The binder covers a surface made of loops and adjoining helices, with aromatic, polar and charged side chains, on an M35 family metallo-endopeptidase from Burkholderiaceae. It is a helical minibinder of 76 residues. Every structure and effect described here comes from computer prediction, not measurement.

Target sequence, possibly one domain of the protein: MRDDAVKIITRRIDELDTWREPARARVGEWFGIAEEPIRGVLTNGLVALITVMNGLTARNFVRSDPDLDRALGCTPNTKNLDGEVAHVCGPDTAMHTISISPKFCELSDTSAGTFASMQLTIVHECAHFGDTFGAVDYKNTYGQFLSRRLAKEAPKMAIRNADNIAWYILCVD

Starting binder: SDKKLIKLVKNKVLEAMAKTGNPFLDKKFLKILNDHKKELKKVKPEEKQKLFEDSMGKVEILYYGWLRGDPEALEN

Modelled complex:
């Protein structure tokens, strides 16, 4: 699943490099603006994302643990430990630790449908790392349709929203 | 066409119900679909796309609320 995601990200980088109409339309769909400045921002972030994802091993994946979150420089979300599928600490650019919950293990490996998968969740979480996109979860915007709405209504925030980045990479045409 | 817009929301609802497996959420998912069908008949043709996007967004709010354990999302 990870190796397939890296292949898809590489294809997105190539599309950004050639910048033909389908690539511009996809950028417009997920980020609201398809102009030269966003092309560079996306390419830089995607290259960094590949570097982080290629370095991932089983050691990067841990069960959610508030003490570990604090050690990595995050404030733990103790209110939602059981419900949160996965999370990372954005400042954790040294170890790239991905905390998961039991619900993560219940997800499909890839996007067989239109909802989250293990693959999408990993890409989404890696986009949060400060050495990739430093993305946020702007107003808890998750999902293909809500992410597209964010792109239309607030393009400046869509490029910063982790789920917009993840669906840009992985959404099937 | 109205049939296509209904089918797309229906398929999204069915997918969400299969993934959540929660009888209480099934009622809420089905209400979204039924409301979509009712409102689709009432709105102007130029408003049908926005209604569709709103209906799909409601399904995503409920699904991701369940996935993240967000009680505010589940109360709708």
């Amino acid at each position: 699943m990870r190796d397939d995601a890296v292949k898809i990200i590489t294809r997105r980088i190539d599309e950004l490099d050639t910048w033909r109409e389908p690539a511009r339309a996809r950028v417009g769909e997920w980020f609201g603006i398809a102009e030269e400045p966003i092309r560079g921002v996306l390419t830089n972030g995607l290259v960094a994302l590949i570097t982080v994802m290629n370095g991932l091993t089983a050691r990067n994946f841990v069960r959610s643990d508030p003490d570990l979150d604090r050690a990595l420089g995050c404030t733990p979300n103790t209110k939602n430990l059981d419900g949160e599928v996965a999370h990372v600490c954005g400042p954790d650019t040294a170890m790239h630790t991905i905390s998961i919950s039991p619900k993560f293990c219940e997800l499909s490996d890839t996007s067989a449908g239109t909802f989250a998968s293990m693959q999408l969740t990993i890409v989404h979480e890696c986009a949060h790392f400060g050495d990739t996109f430093g993305a946020v979860d702007y107003k808890n915007t998750y999902g293909q349709f809500l992410s597209r709405r964010l792109a239309k209504e607030a393009p400046k925030m869509a490029i910063r929203n982790a789920d917009n980045i993840a669906w840009y990479i992985l959404c099937v045409d | 066409s109205d049939k296509k817009l209904i089918k797309l929301v229906k398929n999204k609802v069915l997918e969400a119900m299969a993934k959540t497996g929660n009888p209480f959420l099934d009622k809420k998912f089905l209400k979204i679909l039924n409301d979509h069908k009712k409102e689709l008949k009432k709105v102007k043709p130029e408003e049908k796309q926005k209604l569709f996007e709103d209906s799909m967004g409601k399904v995503e709010i409920l699904y991701y609320g369940w996935l993240r354990g967000d009680p505010e999302a589940l109360e709708n």

Each trial edits the working design, the best binder so far.

## Trial 1: Glu15 and Glu60

The binder's Glu15, in helix 1, lies against target residues Gly113 to Phe115 and hydrogen-bonds to Thr114. Its Glu60, in helix 3, hydrogen-bonds to the target backbone from Gln144 to Leu146. Could Glu15 to Pro with Glu60 to Tyr boost predicted binding?

No, predicted binding falls, and the variant cannot be placed reliably. Proline may disrupt the helix, and tyrosine cannot mimic a carboxylate accepting backbone hydrogen bonds. Either could be responsible.

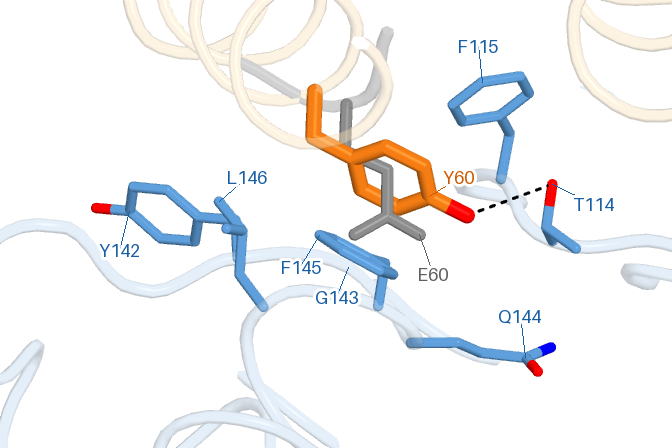
Glu60 to Tyr near target Gly143 to Leu146, with the old side chain gray, the new one orange and target residues blue. The close-ups each come from a single predicted structure, whose polar contacts are dashed; the text follows the consensus of the predictions, so the two can differ.

## Trial 2: Glu15 and Ala16

The binder's Glu15 and Ala16 both touch the target's Phe115. If Glu15 to Trp and Ala16 to Tyr were the only changes, would predicted binding stay the same?

No, it would decrease. No dependable complex emerges. Adjacent bulky rings may crowd this loop, though their effects cannot be separated.

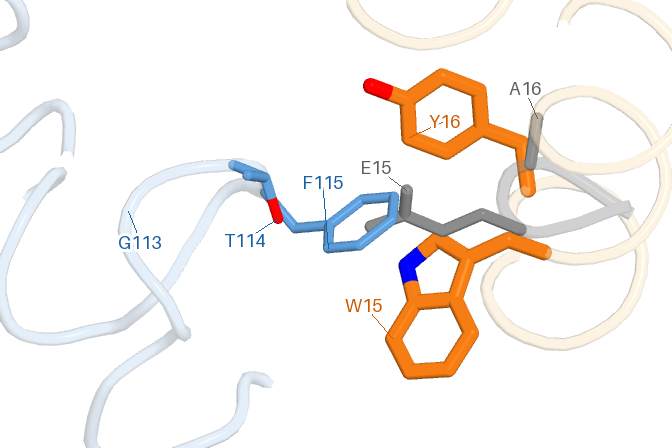
Glu15 to Trp and Ala16 to Tyr beside target Gly113, Thr114 and Phe115.

## Trial 3: Met56

The binder's Met56, in helix 3, rests against the target's Phe145. Does Met56 to Ser make the modelled association less stable?

Yes, much less, and the binder's position becomes uncertain. Methionine's flexible, nonpolar chain probably fits the ring in a way that short, polar serine cannot.

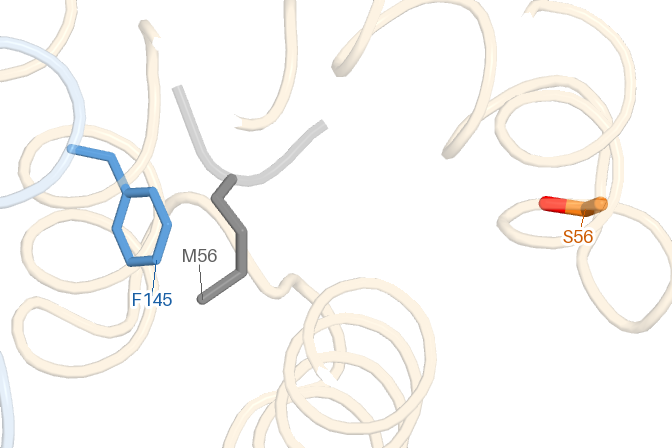
Met56 to Ser near target Phe145, with the variant laid onto the earlier design's pose.

## Trial 4: Tyr64

The binder's Tyr64, in helix 3, touches target Phe115, Ala116, Tyr142 and Gly143 and hydrogen-bonds to the Ala116 backbone. Is Tyr64 to Arg worth pursuing for binding?

No, it is predicted to bind far worse, with no trustworthy placement. A flexible, charged chain seems a poor substitute for a ring seated between target loops.

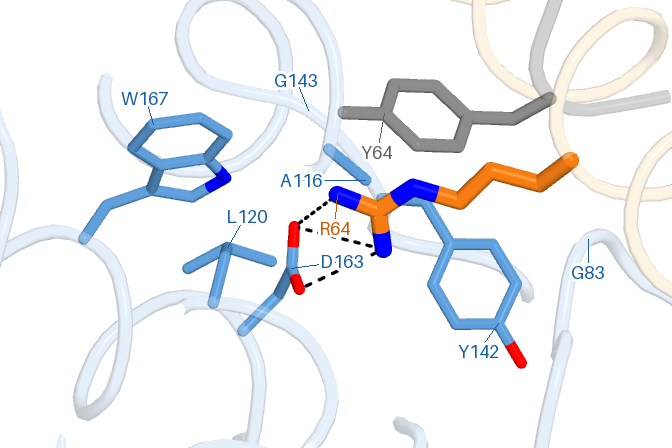
Tyr64 to Arg among target Ala116, Leu120, Tyr142, Gly143 and Trp167.

## Trial 5: Glu15

The binder's Glu15 hydrogen-bonds to the side chain and backbone of target Thr114. Does Glu15 to Gln improve predicted binding?

Yes, and Gln15 joins the working design. It touches only Phe115. Elsewhere, the binder's Tyr64 gains a hydrogen bond to the Thr114 backbone and its Leu67 a backbone bond to target Val85, while some contacts lapse, including the salt bridge from binder Glu53 to target Lys152. A neutral side chain of similar size may let the binder settle more favorably.

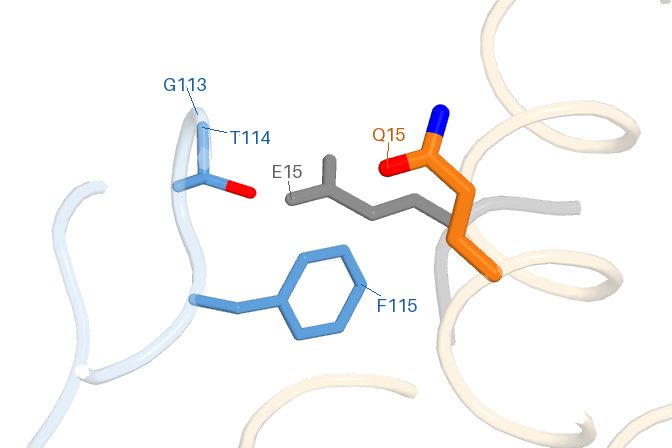
Glu15 to Gln beside target Gly113, Thr114 and Phe115.

## Trial 6: Asp54

The binder's Asp54, in helix 3, forms a salt bridge with the target's Arg149. Does the Asp54 to Phe variant show enhanced predicted affinity?

No, it is diminished. Phe54 finds no lasting partner, and a distant salt bridge between binder Arg68 and target Glu84 also disappears. Losing the charge that complements Arg149 is the likely cost.

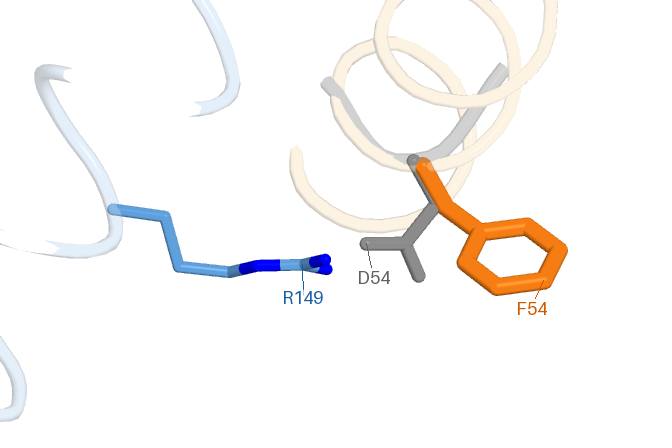
Asp54 to Phe near target Arg149.

## Trial 7: Ala16

The binder's Ala16 touches the target's Phe115. Could Ala16 to Asn strengthen the modelled binding?

No, it stays about level, so alanine remains. Asn16 still meets Phe115, and gains and losses elsewhere appear to cancel. There seems to be room for a modestly larger side chain, without reward.

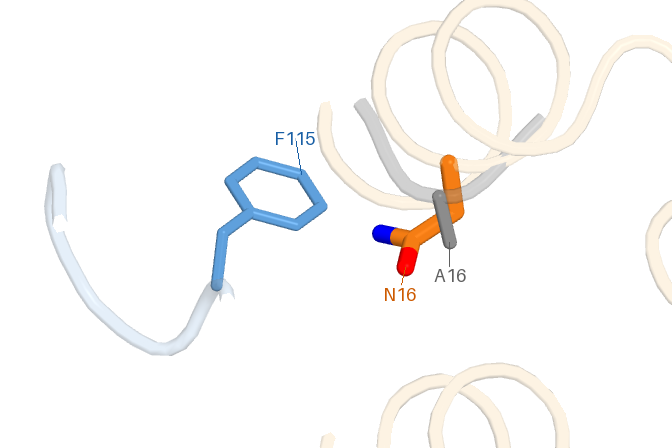
Ala16 to Asn beside target Phe115.

## Trial 8: Arg68

In the working design, Arg68 at the end of helix 3 forms salt bridges with target Glu84 and Glu125. It also hydrogen-bonds to His124 and the Ala86 backbone and touches Val85 and Tyr142. With Arg68 to Phe as the only change, would predicted binding hold steady?

No, it would drop sharply, and the model cannot place the binder with confidence. Phenylalanine offers this acidic site neither charge nor hydrogen-bond donors, which probably explains the loss.

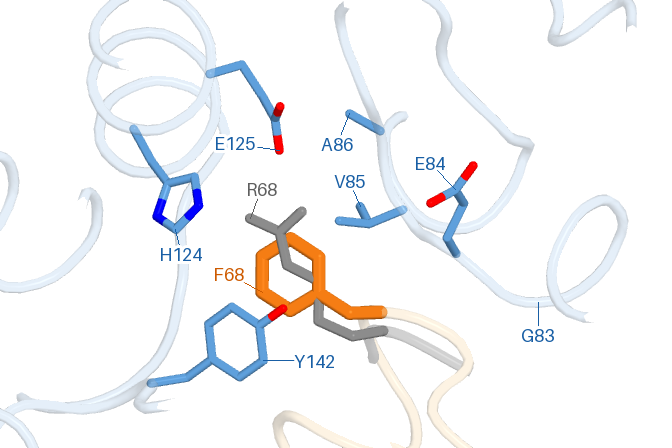
Arg68 to Phe among target Glu84, Val85, Ala86, His124, Glu125 and Tyr142.

## Trial 9: Pro71

The binder's Pro71, in helix 4, has no consistent contact with the target. Does Pro71 to Glu destabilize the predicted association?

No, the modelled association becomes more stable, and Glu71 is carried forward. It makes no persistent contact in this trial either, so the contacts leave the gain unexplained.

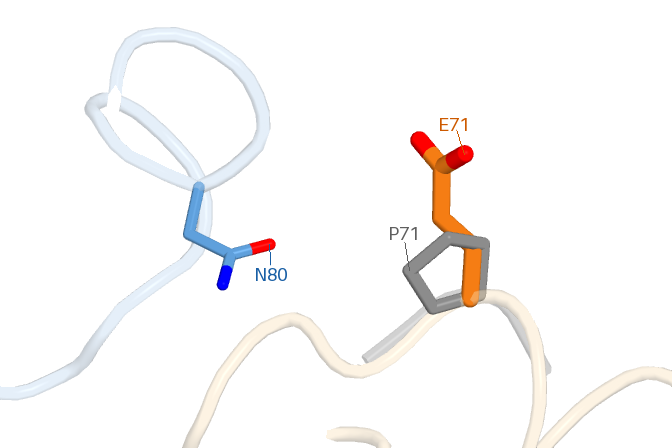
Pro71 to Glu near target Asn80.

## Trial 10: His36

The binder's His36 sits in helix 2, away from the target. Is His36 to Phe worth pursuing?

Not for binding, which is predicted to be about the same, so histidine stays. Phe36 is also out of reach, presumably why the swap matters little.

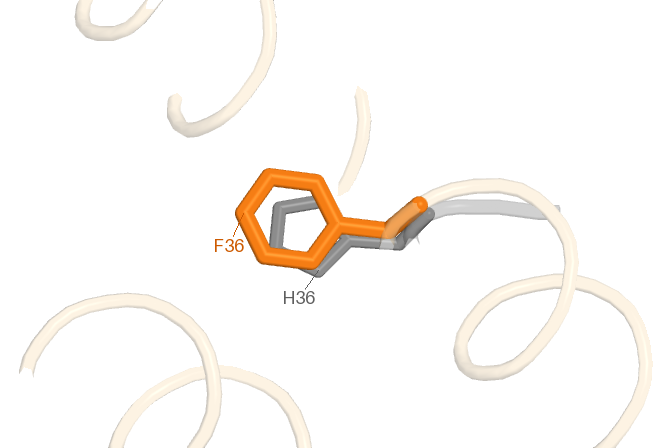
His36 to Phe, with no target residue close enough to draw.

## Trial 11: Lys12 and Phe24

The binder's Lys12, in helix 1, hydrogen-bonds to target Thr114 and touches Phe115. Its Phe24, in helix 2, has no regular target contact. Do Lys12 to Tyr and Phe24 to Glu improve predicted binding?

Yes, greatly, and both enter the working design. Tyr12 lies along Gly113, Thr114 and Phe115, while Glu24 stays off the interface. The binder's Glu60 gains a hydrogen bond to Thr114, and its Tyr64 one to the Ala116 backbone. A broad ring may suit this loop, and Glu24 may help indirectly, but neither edit is tested alone.

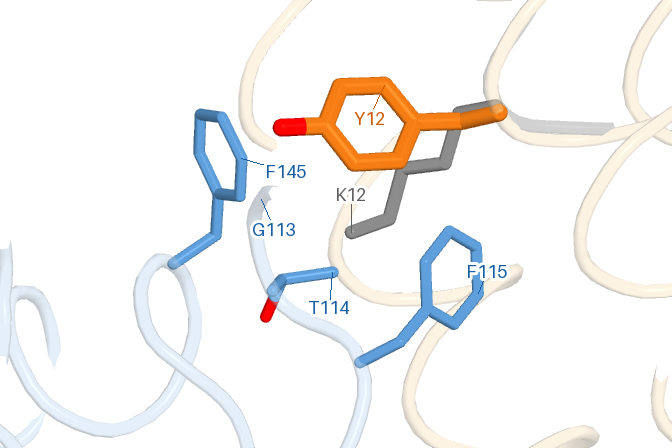
Lys12 to Tyr near target Gly113, Thr114, Phe115 and Phe145.

## Trial 12: Gln15 and Arg68

The binder's Gln15 touches target Phe115, and its Arg68 pairs with target Glu84 and Glu125. Do Gln15 to Phe and Arg68 to Tyr enhance predicted affinity?

No, it is greatly diminished. Phe15 reaches Ala112 as well as Phe115, but the binder's Lys19 loses touch with Phe115. Tyr68 still meets Val85 and Tyr142, without arginine's salt bridges or hydrogen bonds. That loss is a plausible cause, though both edits may contribute.

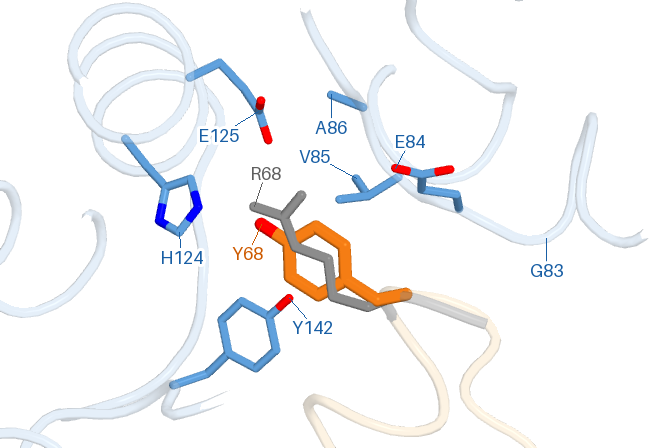
Arg68 to Tyr near target Glu84, Val85, Glu125 and Tyr142.

## Trial 13: Met56

The binder's Met56 still leans on the target's Phe145. Could Met56 to Tyr boost predicted binding?

No, it weakens severely. Tyr56 makes no stable contact, and the binder's Phe52 also parts from Phe145. With serine also unfavorable, the site seems to need methionine's combination of size and flexibility.

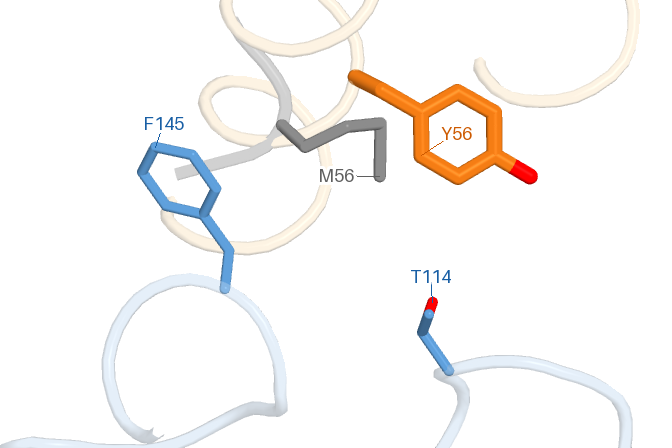
Met56 to Tyr near target Thr114 and Phe145.

## Trial 14: Leu67 and Arg68

The binder's Leu67 touches target Val85 and shares a backbone hydrogen bond with it, while neighboring Arg68 reaches the target's glutamates. Would Leu67 to Ala with Arg68 to Leu leave predicted binding unchanged?

No, it would fall steeply, with no reliable arrangement of the complex. Losing arginine's polar bonds could suffice, so the effect of shortening Leu67 remains unknown.

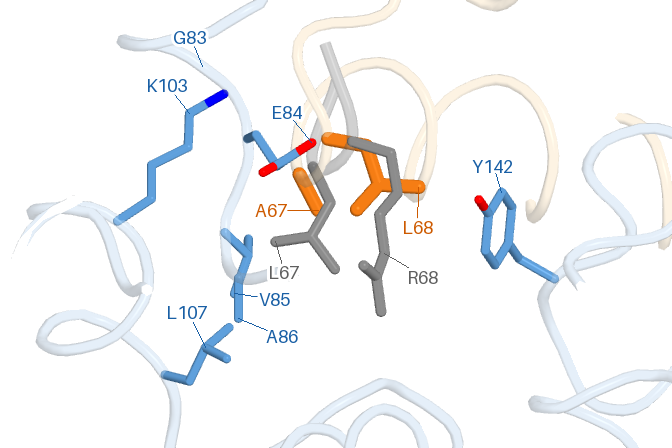
Leu67 to Ala and Arg68 to Leu near target Glu84, Val85, Lys103 and Tyr142.

## Trial 15: Arg68

The binder's Arg68 bonds to target Glu84, Ala86, His124 and Glu125. Does Arg68 to Tyr alone make the modelled association less stable?

Yes. Tyr68 keeps only the contacts with Val85 and Tyr142, and the binder's Glu60 loses its bond to Thr114. As with phenylalanine, a ring apparently cannot replace the charged group. The drop is smaller than in trial 12, suggesting that Phe15 adds a penalty there.

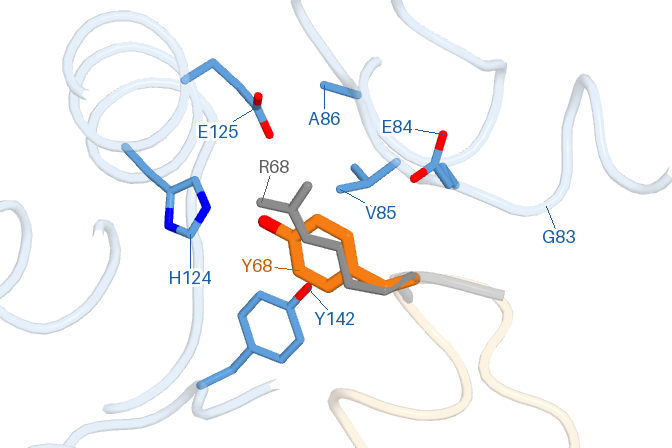
Arg68 to Tyr among target Glu84, Val85, Ala86, His124, Glu125 and Tyr142.

## Trial 16: Gly57 and Leu67

The binder's Gly57, in helix 3, only grazes target Phe145 and Leu146, and its Leu67 sits against target Val85. Are Gly57 to Glu and Leu67 to Met worth pursuing together?

No, the variant is predicted to bind worse. Glu57 meets Phe145 and Leu146 and forms a salt bridge with Arg149, while Met67 keeps Val85 and adds Ala116. However, the binder's Lys50 comes close to the like-charged Arg149, and hydrogen bonds from its Glu60 to Thr114 and its Tyr63 to Ala116 vanish. Either edit may shift helix 3 enough to outweigh the additions.

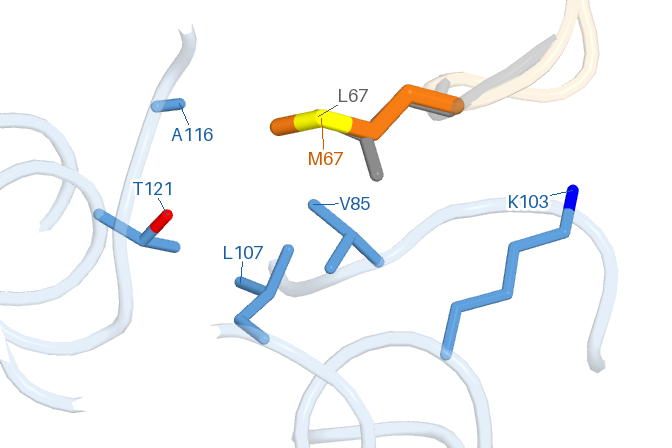
Leu67 to Met near target Val85, Lys103, Leu107 and Ala116.

## What the predictions favor

The best design comes from trial 11 and carries Lys12 to Tyr, Glu15 to Gln, Phe24 to Glu and Pro71 to Glu. It is predicted to bind far better than the start, with a confidently modelled interface.

Final binder: SDKKLIKLVKNYVLQAMAKTGNPELDKKFLKILNDHKKELKKVKPEEKQKLFEDSMGKVEILYYGWLRGDEEALEN

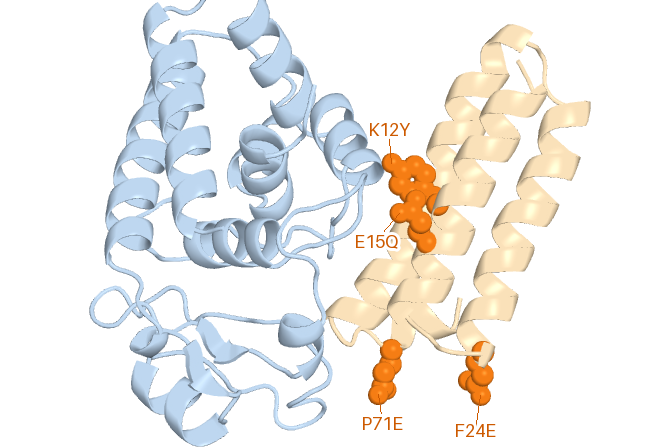
The final complex, with the target pale blue, the binder pale orange and side chains that differ from the start as orange spheres.

Along helix 3, the predictions favor arginine at binder position 68 for the target's Glu84 and Glu125, tyrosine at 64 between the Ala116 and Tyr142 loops, methionine at 56 against Phe145, and aspartate at 54 opposite Arg149. Glu60, which bonds to the target backbone at Gln144 to Leu146, and Leu67, against Val85, also look worth keeping, though neither is changed alone.

In helix 1, they favor glutamine at 15 beside the target's Phe115, alanine or asparagine at 16, and tyrosine at 12, tested only alongside Glu24. Glutamate is preferred at 71 and pairs with target Lys79 in the final model.

They disfavor uncharged replacements at 68, arginine at 64, serine or tyrosine at 56, phenylalanine at 54, and probably proline or large rings at 15. Added contacts deserve caution when they come at the expense of existing hydrogen bonds.